A tryptophan stands in a loop of the target, just ahead of the Cys-x-x-Cys motif typical of its family. The target is a thioredoxin family protein from Chitinophagaceae, and the binder is a nanobody, numbered here sequentially along its chain. All structures and outcomes below are computed rather than measured, with each effect judged by comparing predicted interfaces.

The target sequence is: MKYLVLLLVICSLQARGADTTKLYNPYANAEKDLAALMIRAKAERKHVLVQIGGNWCVWCYKFNAMLQTDSTLKRMLEGSYILYHLNYSKENRNEAMLSRIGFPQRFGFPVLVVLDSAGNRLHTQDNTLLQKGNGYDFEKVKSFLYNWSPVALQACNYKES

The starting nanobody is: QVQLVESGGGLVQAGGSLRLSCAASGLTFSKYVTGWFRQAPGKEREFVAAIFYDGSTDYADSVKGRFTISRDNSKNTQYLQMNSLKPEDTAVYYCAAGRHGDPWDPDGYDYWGQGTQVTVSS

This is the structural model for those sequences.
Amino acid sequence: MKYLVLLLVICSLQARGADTTKLYNPYANAEKDLAALMIRAKAERKHVLVQIGGNWCVWCYKFNAMLQTDSTLKRMLEGSYILYHLNYSKENRNEAMLSRIGFPQRFGFPVLVVLDSAGNRLHTQDNTLLQKGNGYDFEKVKSFLYNWSPVALQACNYKES
Amino acid sequence: QVQLVESGGGLVQAGGSLRLSCAASGLTFSKYVTGWFRQAPGKEREFVAAIFYDGSTDYADSVKGRFTISRDNSKNTQYLQMNSLKPEDTAVYYCAAGRHGDPWDPDGYDYWGQGTQVTVSS
Repeated sequence: MKYLVLLLVICSLQARGADTTKLYNPYANAEKDLAALMIRAKAERKHVLVQIGGNWCVWCYKFNAMLQTDSTLKRMLEGSYILYHLNYSKENRNEAMLSRIGFPQRFGFPVLVVLDSAGNRLHTQDNTLLQKGNGYDFEKVKSFLYNWSPVALQACNYKES
Repeated sequence: QVQLVESGGGLVQAGGSLRLSCAASGLTFSKYVTGWFRQAPGKEREFVAAIFYDGSTDYADSVKGRFTISRDNSKNTQYLQMNSLKPEDTAVYYCAAGRHGDPWDPDGYDYWGQGTQVTVSS
């Protein structure tokens, strides 16, 4: 009885939480959020993977679902990146932030920007190049996550570079 | 071979109502963001309404409360119910479907109908 009531309360709180069913928060302060994530990324030796899109965006949900449900991709993502969903919608187009990270919206949505822990833009990924049929290509997404990871960019992994 | 075919336009007096329909072939509406745009003479094509991934809707401020967008996925058809029509609603109305673009911007849509004329007389 006691634990059943507690479980119901936990489920209720998650269902009403700021983003349990929604992928993006149109009212978030992206500058403040990314600043906090840069501190965490530095401490954890990770990059920040920024997924720009909105709650209106079918392919944004498909991409996020693949990253969260495939065990290999989820391990690679969590091992090397902090994922941030940067909102683009009528309520908030985040124009100042998008300008600072190189106008990635020109690729359509979703679009992916990789930042290092110092906030430098390492890569802008056209998400359509990762797609296959009505979903995403596993090998291309896996390669993308490895190629822009901190370990892949360390000079000590390359003898002559 | 994607086709979007609008119907239901016409001439109506101010305060009246019209219901626009858009039937799609060659694509499945439920897999797209779908919407309605309009273009009055001498003006740019502008956003009217859209249905998003989660079934939620949005409207231009100028039509909010008067227009209702809906979609019947079993018929692969979307609708625009237009109530309390005003002369400024006079335009060609276009059905649109898109996947990756900004749903409030005409350039964000991949497929378009040929349009249906709506004329609201004073």

That tryptophan is the target's Trp56, and the nanobody begins with Val33, Phe52, Pro103 and Trp104 gathered around it. On one side the target offers a helix bearing Val58, Trp59, Tyr61 and Lys62, and on another a loop bearing Tyr88, Ser89, Lys90 and Arg93. Each mutant carries replacements in the nanobody and is compared with the template, meaning the best design up to that point.

## Mutant 1: positions 31, 99 and 100

What happens when K31N in CDR1 is combined with R99K and H100N in CDR3? The set is predicted to be strongly beneficial, and it becomes the template.

Lys31 only grazes the target's Val58 and Asn134, whereas Asn31 makes a backbone hydrogen bond to the target's Trp59 and hydrogen bonds to its Lys62 and Asn134. A short, neutral amide plausibly suits a spot beside a lysine better than another positive charge does. Lys99 rests against Trp59, as the arginine did. Asn100 gives up the histidine's contact with that ring but keeps the hydrogen bonding to the backbone of the target's Phe109. Position 31 changes most visibly, though this mutant cannot assign the credit.

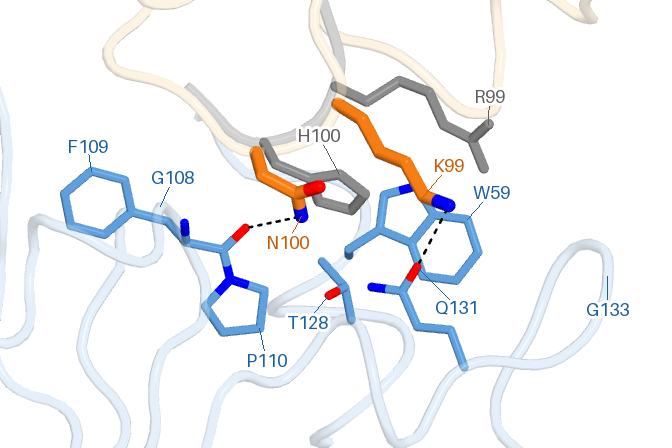
H100N and R99K near the target's Trp59, Phe109 and Gln131, with old side chains in gray, new ones in orange and target residues in blue. Throughout, dashed lines are the polar contacts of just the one model drawn; only those that persist from model to model count as bonds in the text.

## Mutant 2: positions 31, 33 and 99

How does the template respond to N31D and V33A in CDR1, together with K99R? The prediction is deleterious, so none is kept.

Asp31 forms a salt bridge with the target's Lys62 but loses the asparagine's hydrogen bonds to Trp59 and Asn134. Ala33 no longer reaches the target's Trp56. Arg99 stays against Trp59 and adds a hydrogen bond to the backbone of the target's Gly133, while the nanobody's Asp54 comes to rest on the target's Asn55. The new contacts apparently do not repay the lost ones, but no single replacement can be blamed.

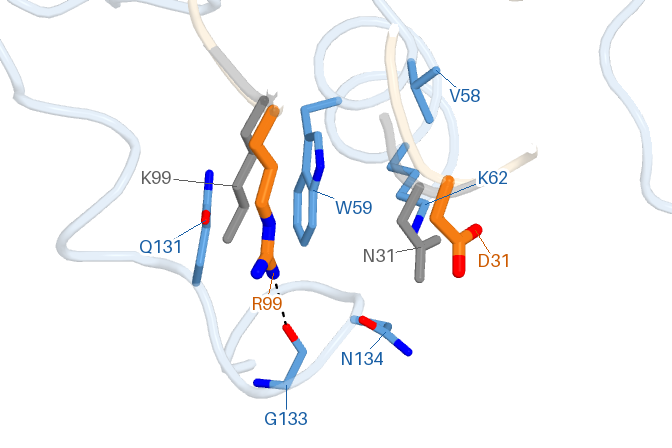
N31D and K99R with the target's Val58, Trp59, Lys62, Gly133 and Asn134.

## Mutant 3: position 54

What does D54I, a hydrophobic replacement for an acid in CDR2, do? It is predicted to be neutral, and the template stands.

Asp54 forms a salt bridge with the target's Lys22, while Ile54 finds no lasting partner. The nanobody's Val33 also loses its contact with the target's Trp56. Since these losses make little difference, the salt bridge seems dispensable, as solvent-exposed charge pairs often are.

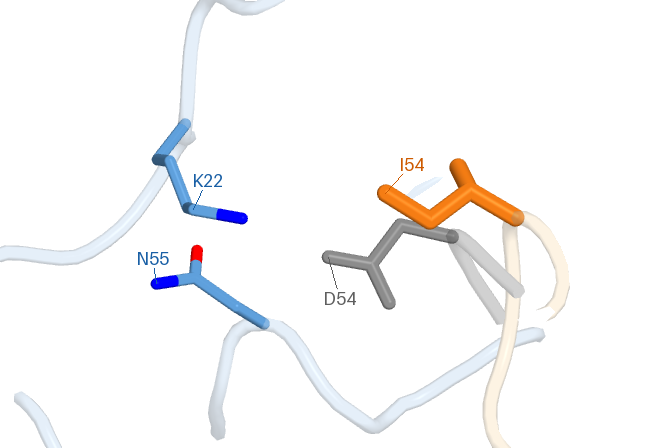
D54I with the target's Lys22 and Asn55.

## Mutant 4: position 104

What follows from W104I in CDR3? A strongly deleterious effect is predicted, and the tryptophan stays.

Trp104 lies against the target's Trp56, Ser89 and Lys90. With isoleucine, the nanobody cannot be placed confidently on the target, so there are no new contacts to trust. Isoleucine is hydrophobic too, but it probably lacks the broad, flat surface needed to span a ring and the neighbouring loop.

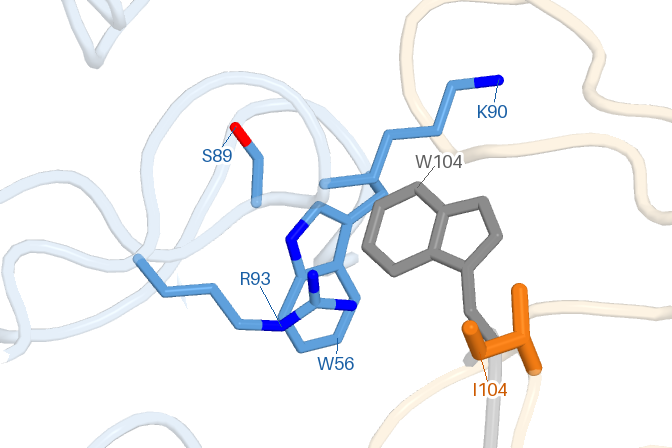
W104I with the target's Trp56, Ser89, Lys90 and Arg93.

## Mutant 5: position 30

Does S30E, which adds a negative charge to CDR1, make a difference? This replacement is predicted to be neutral and is not carried forward.

Ser30 only brushes the target's Val58, and Glu30 does the same. The longer side chain finds no charged partner, which suggests a position at the rim of the interface.

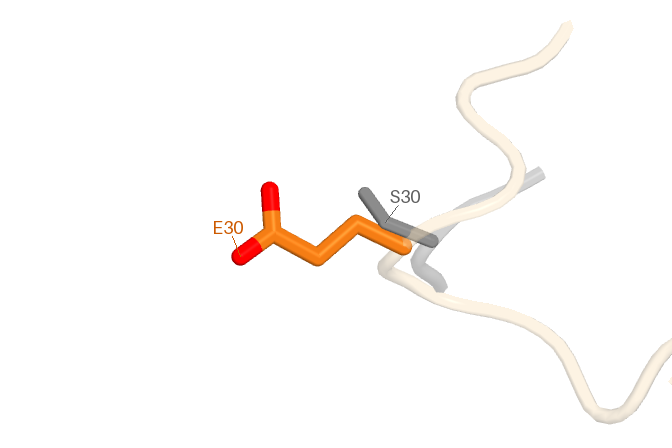
S30E, with no target residue near enough to be drawn.

## Mutant 6: position 54

What if the CDR2 aspartate loses its side chain through D54G? The change is predicted to be strongly beneficial, and the template now includes it.

The salt bridge to the target's Lys22 disappears, and Gly54 makes no steady contact of its own, so the contacts do not explain the gain. Removing the charge is unlikely to be enough, because isoleucine also removes it and is neutral. Glycine can adopt backbone angles that other residues find difficult, and it may let the CDR2 turn settle more comfortably against the target.

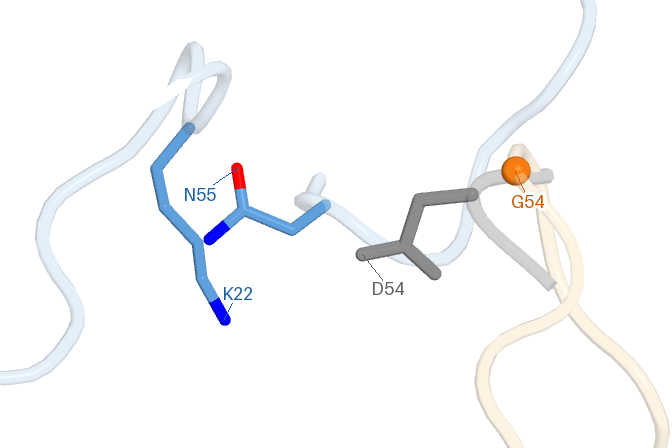
D54G with the target's Lys22 and Asn55.

## Mutant 7: position 100

What comes of N100H, which restores the starting residue in CDR3? The reversal is predicted to be neutral, so Asn100 remains.

Both residues hydrogen bond to the backbone of the target's Phe109, partly through their own backbone. Histidine adds contact with the target's Trp59 and Thr128, while the nanobody's Lys99 loses a hydrogen bond to the target's Gln131. The shared backbone pairing may matter more than the choice between these side chains. This also hints that the first mutant's gain comes mainly from its other replacements.

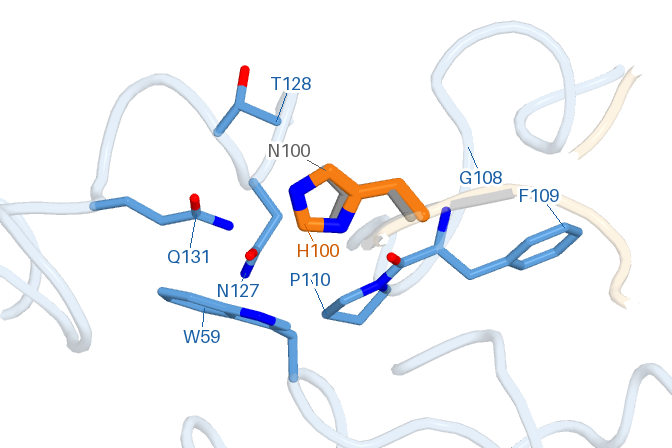
N100H with the target's Trp59, Phe109, Thr128 and Gln131.

## Mutant 8: position 104

How does W104K, with a long and charged side chain, fare? It is predicted to be strongly deleterious and is set aside.

The tryptophan's contacts with the target's Trp56, Ser89 and Lys90 give way to an uncertain binding arrangement. Lysine would bring a positive charge near the target's Lys90 and Arg93. Yet uncharged isoleucine also does badly, so the missing ring is the simpler explanation.

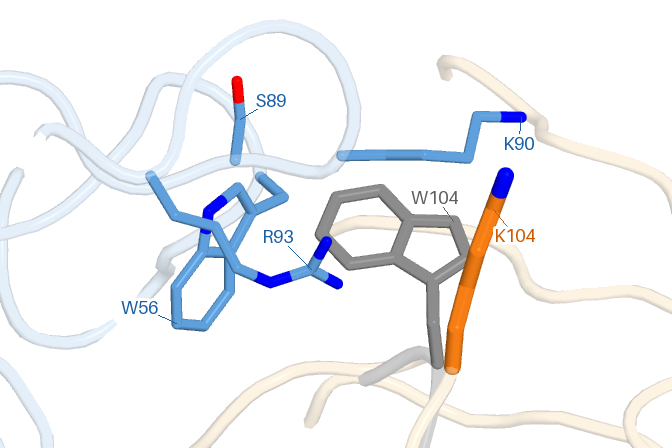
W104K, laid onto the earlier design's pose, with the target's Trp56, Ser89, Lys90 and Arg93.

## Mutant 9: position 30

What about a hydrophobic side chain in CDR1, through S30I? The predicted effect is neutral, and the template keeps its serine.

Ile30 only skims the target's Val58, just as serine does. With small polar, acidic and hydrophobic residues all behaving alike, this side chain probably has little to do with recognition.

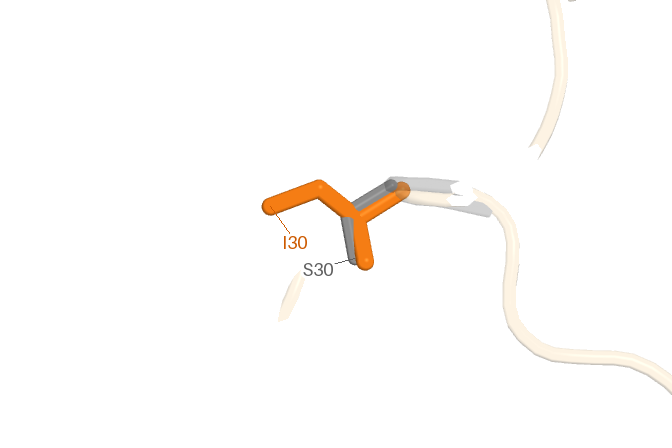
S30I, shown without target residues because none lies close enough.

## Mutant 10: position 53

What is the effect of Y53I, an aliphatic replacement for a CDR2 ring? The prediction is strongly deleterious, and Tyr53 is retained.

Tyr53 nestles against the target's Val58 and Tyr61, and its backbone hydrogen bonds to the backbone of the target's Trp56. Ile53 keeps only the Val58 contact. The disturbance reaches CDR1, where the nanobody's Asn31 loses its hydrogen bonds to the target's Trp59 and Lys62. Isoleucine branches right beside the backbone, and that bulk may shift the loops out of position.

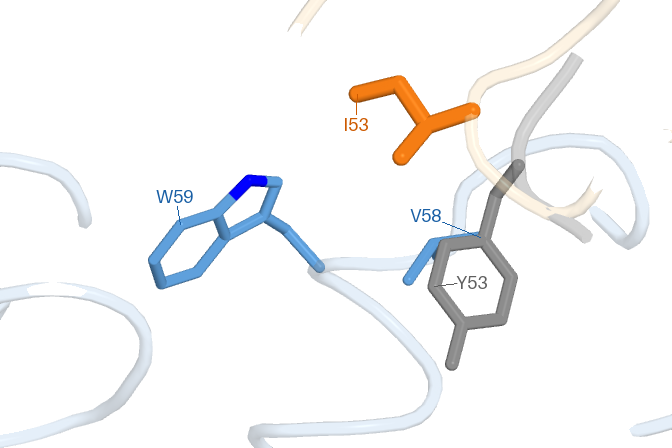
Y53I, with the old binder laid onto the new pose, beside the target's Val58 and Trp59.

## Mutant 11: position 101

What does G101L bring to CDR3? It is predicted to be deleterious, so the glycine stays.

Gly101 lightly touches the target's Trp56 and Phe109. Leu101 adds a faint contact with the target's Gly108 but packs firmly against nothing. These small differences do not account for the result, although the loop may need glycine's flexibility or small size.

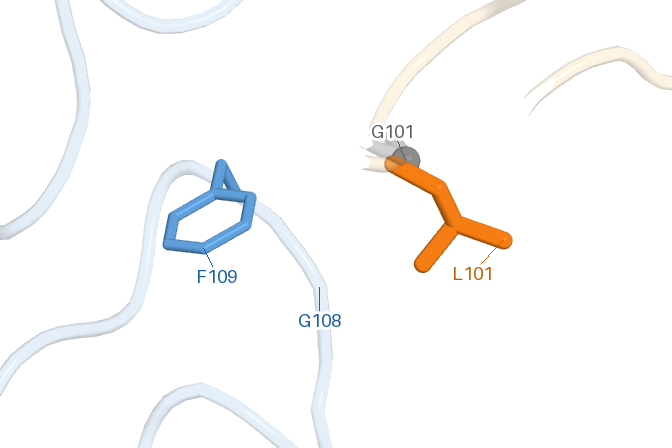
G101L with the target's Gly108 and Phe109.

## Mutant 12: position 104

Where does W104V lead? The predicted outcome is strongly deleterious, and the template is unchanged.

Valine is much smaller than the ring that covers the target's Trp56, Ser89 and Lys90, and the mutant has no reliable placement. Isoleucine, lysine and valine differ in length and charge but share this result, which points to a need for the tryptophan's size and shape.

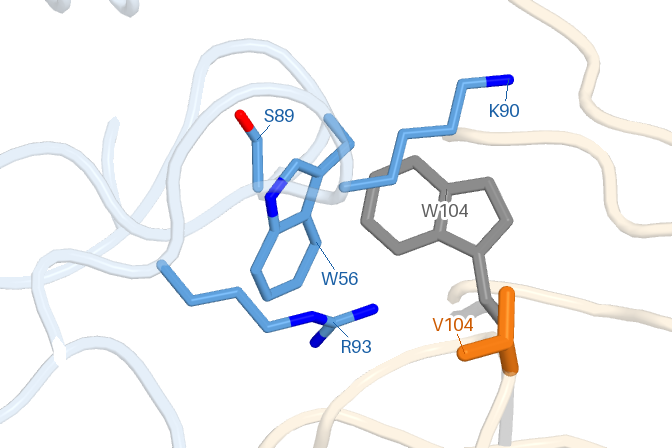
W104V with the target's Trp56, Ser89, Lys90 and Arg93.

## Mutant 13: position 53

What happens when Y53A trims the CDR2 tyrosine to a methyl group? The replacement is predicted to be neutral and is not adopted.

Ala53 preserves the backbone hydrogen bond to the target's Trp56 and still sits against its Val58 and Tyr61. The ring therefore appears unnecessary, and its loss alone cannot explain the isoleucine result. Tyrosine and alanine are both unbranched at the first side-chain carbon, which may be what lets the backbone approach the target.

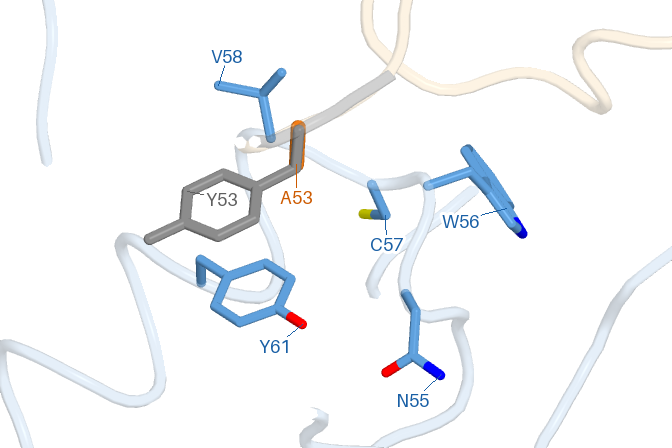
Y53A with the target's Trp56, Val58 and Tyr61.

## Mutant 14: positions 101 to 103

How do G101Q, D102N and P103A act together in CDR3? The combination is predicted to be strongly deleterious, and all three are dropped.

In the template, Gly101 grazes the target's Trp56 and Phe109, and Pro103 presses on Trp56. Asp102 lies against the target's Tyr88, hydrogen bonds to it and forms a salt bridge with the target's Arg93. The mutant yields no dependable complex. It removes a flexible residue, a charge and a rigid ring at once, and any of these losses could contribute.

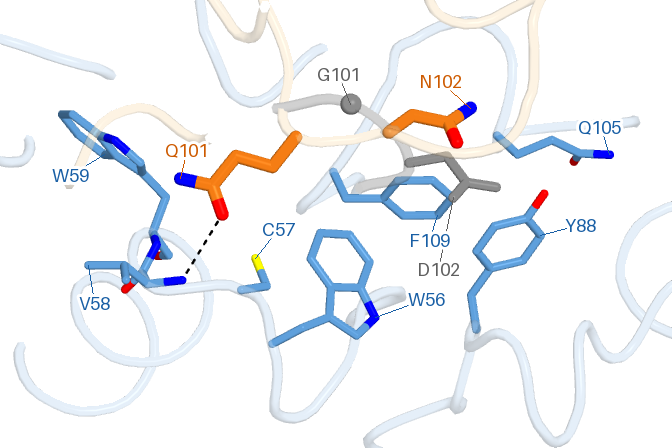
D102N and G101Q with the target's Trp56, Trp59, Tyr88 and Phe109.

## Mutant 15: positions 32, 52 and 103

What results from Y32E, F52L and P103W, one in each CDR? Together they are predicted to be strongly deleterious, and the template stays as it is.

Tyr32 only brushes the target's Val58, but Phe52 and Pro103 both line the space around the target's Trp56. After the replacements, the nanobody's position is too uncertain to read. Shrinking one wall of that space while greatly enlarging another could spoil the fit, though the new glutamate may also play a part.

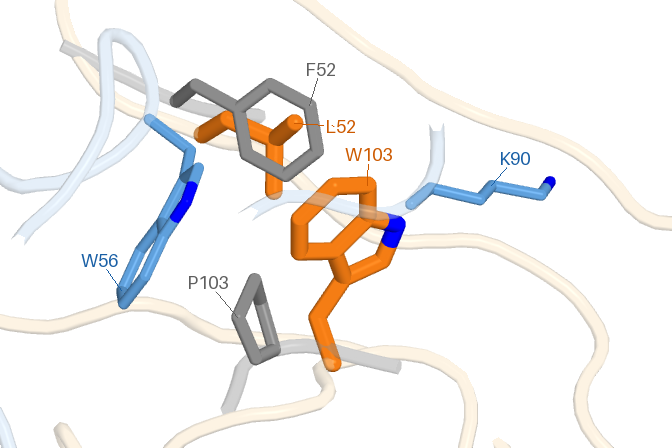
P103W and F52L with the target's Trp56 and Lys90.

## Mutant 16: position 52

What changes when F52M puts a flexible side chain in CDR2? The effect is predicted to be neutral, so Phe52 stays.

Met52 lies against the target's Trp56, as phenylalanine does, and the nanobody's Tyr53 gains contact with the same residue. An aromatic ring is apparently not required here, perhaps because methionine can mould a similar amount of nonpolar surface to the tryptophan.

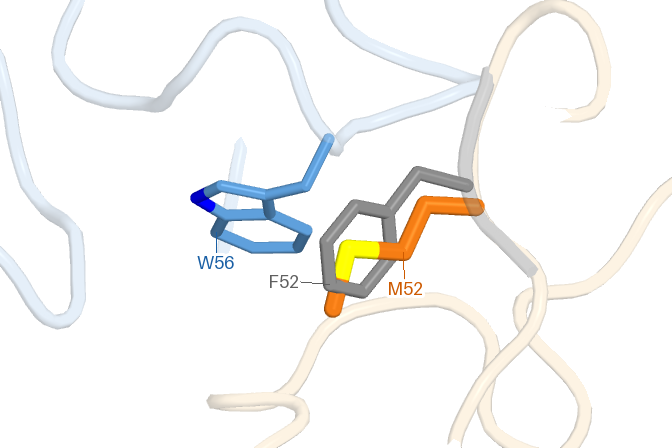
F52M with the target's Trp56.

## Mutant 17: positions 31, 33 and 99

What do N31S, V33I and K99R do as a group? A strongly deleterious outcome is predicted, and none joins the template.

Asn31 hydrogen bonds to the target's Trp59 and Lys62 and rests on its Asn134, while Ser31 makes only glancing contacts. Ile33 keeps the valine's contact with the target's Trp56, and Arg99 keeps the lysine's contacts with the target's Trp59 and Gln131. The visible loss is at position 31, in keeping with the first two mutants. However, those also vary position 99, and crowding by Ile33 cannot be excluded.

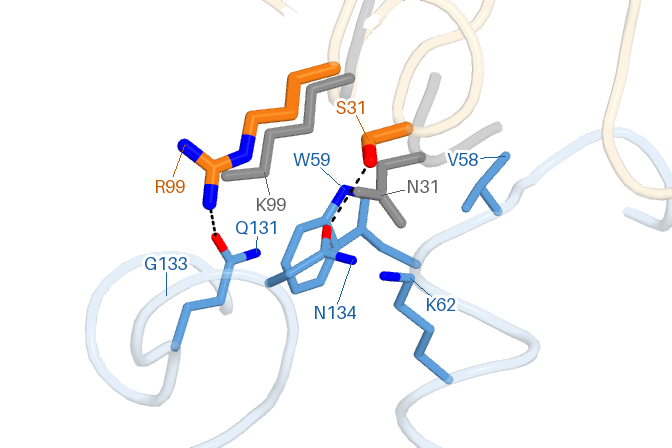
N31S and K99R with the target's Val58, Trp59, Lys62, Gln131 and Asn134.

## Mutant 18: position 52

How is F52Y, which adds a hydroxyl group, received? It is predicted to be deleterious and is not kept.

Tyr52 rests on the target's Trp56 just as Phe52 does, so the contacts leave the result unexplained. Since methionine is tolerated, the position may prefer a nonpolar side chain, with the hydroxyl lacking either room or a partner.

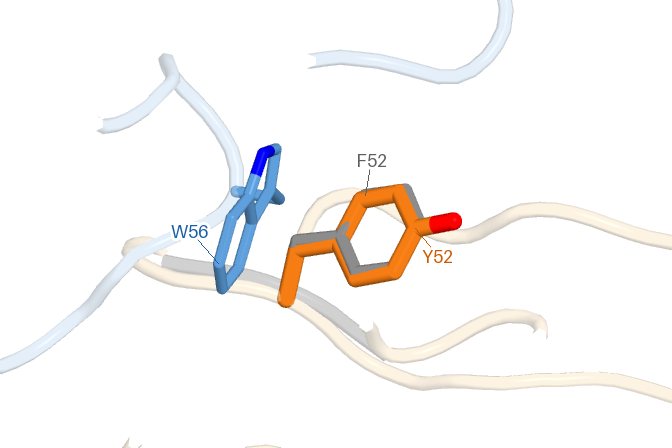
F52Y with the target's Trp56.

## The resulting design

The best design is mutant 6, which carries K31N, D54G, R99K and H100N. Its modelled interface is confident and is predicted to be far better than the starting one.

Its sequence is: QVQLVESGGGLVQAGGSLRLSCAASGLTFSNYVTGWFRQAPGKEREFVAAIFYGGSTDYADSVKGRFTISRDNSKNTQYLQMNSLKPEDTAVYYCAAGKNGDPWDPDGYDYWGQGTQVTVSS

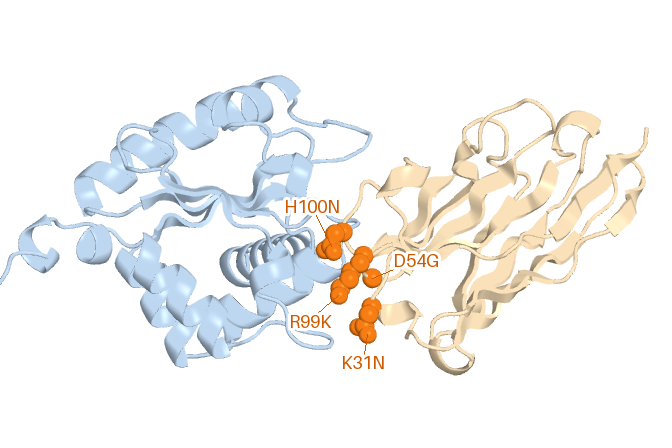
The whole final complex, with the target in pale blue, the nanobody in pale orange and side chains that differ from the start as orange spheres.

## What this target wants

The predictions favor a nonpolar enclosure for the target's Trp56, built from the nanobody's Val33, Phe52, Pro103 and Trp104. Tryptophan at 104 is the clearest requirement, while 52 accepts phenylalanine or methionine. Position 53 takes tyrosine or alanine, both of which preserve backbone pairing with Trp56, and glycine is favored at 54 and 101.

Around this core, the favored design places Asn31 against the target's Trp59, Lys62 and Asn134, Lys99 against its Trp59 and Gln131, and Asp102 against its Tyr88 and Arg93. These three preferences are less certain because they come only from combined replacements. Asparagine and histidine both serve at 100, opposite the backbone of the target's Phe109, and position 30 tolerates varied chemistry.

The predictions argue against isoleucine, valine or lysine at 104, isoleucine at 53, tyrosine at 52, leucine at 101 and rewriting 101 to 103 together. They favor close fit and preserved backbone hydrogen bonds over simply adding bulk or salt bridges.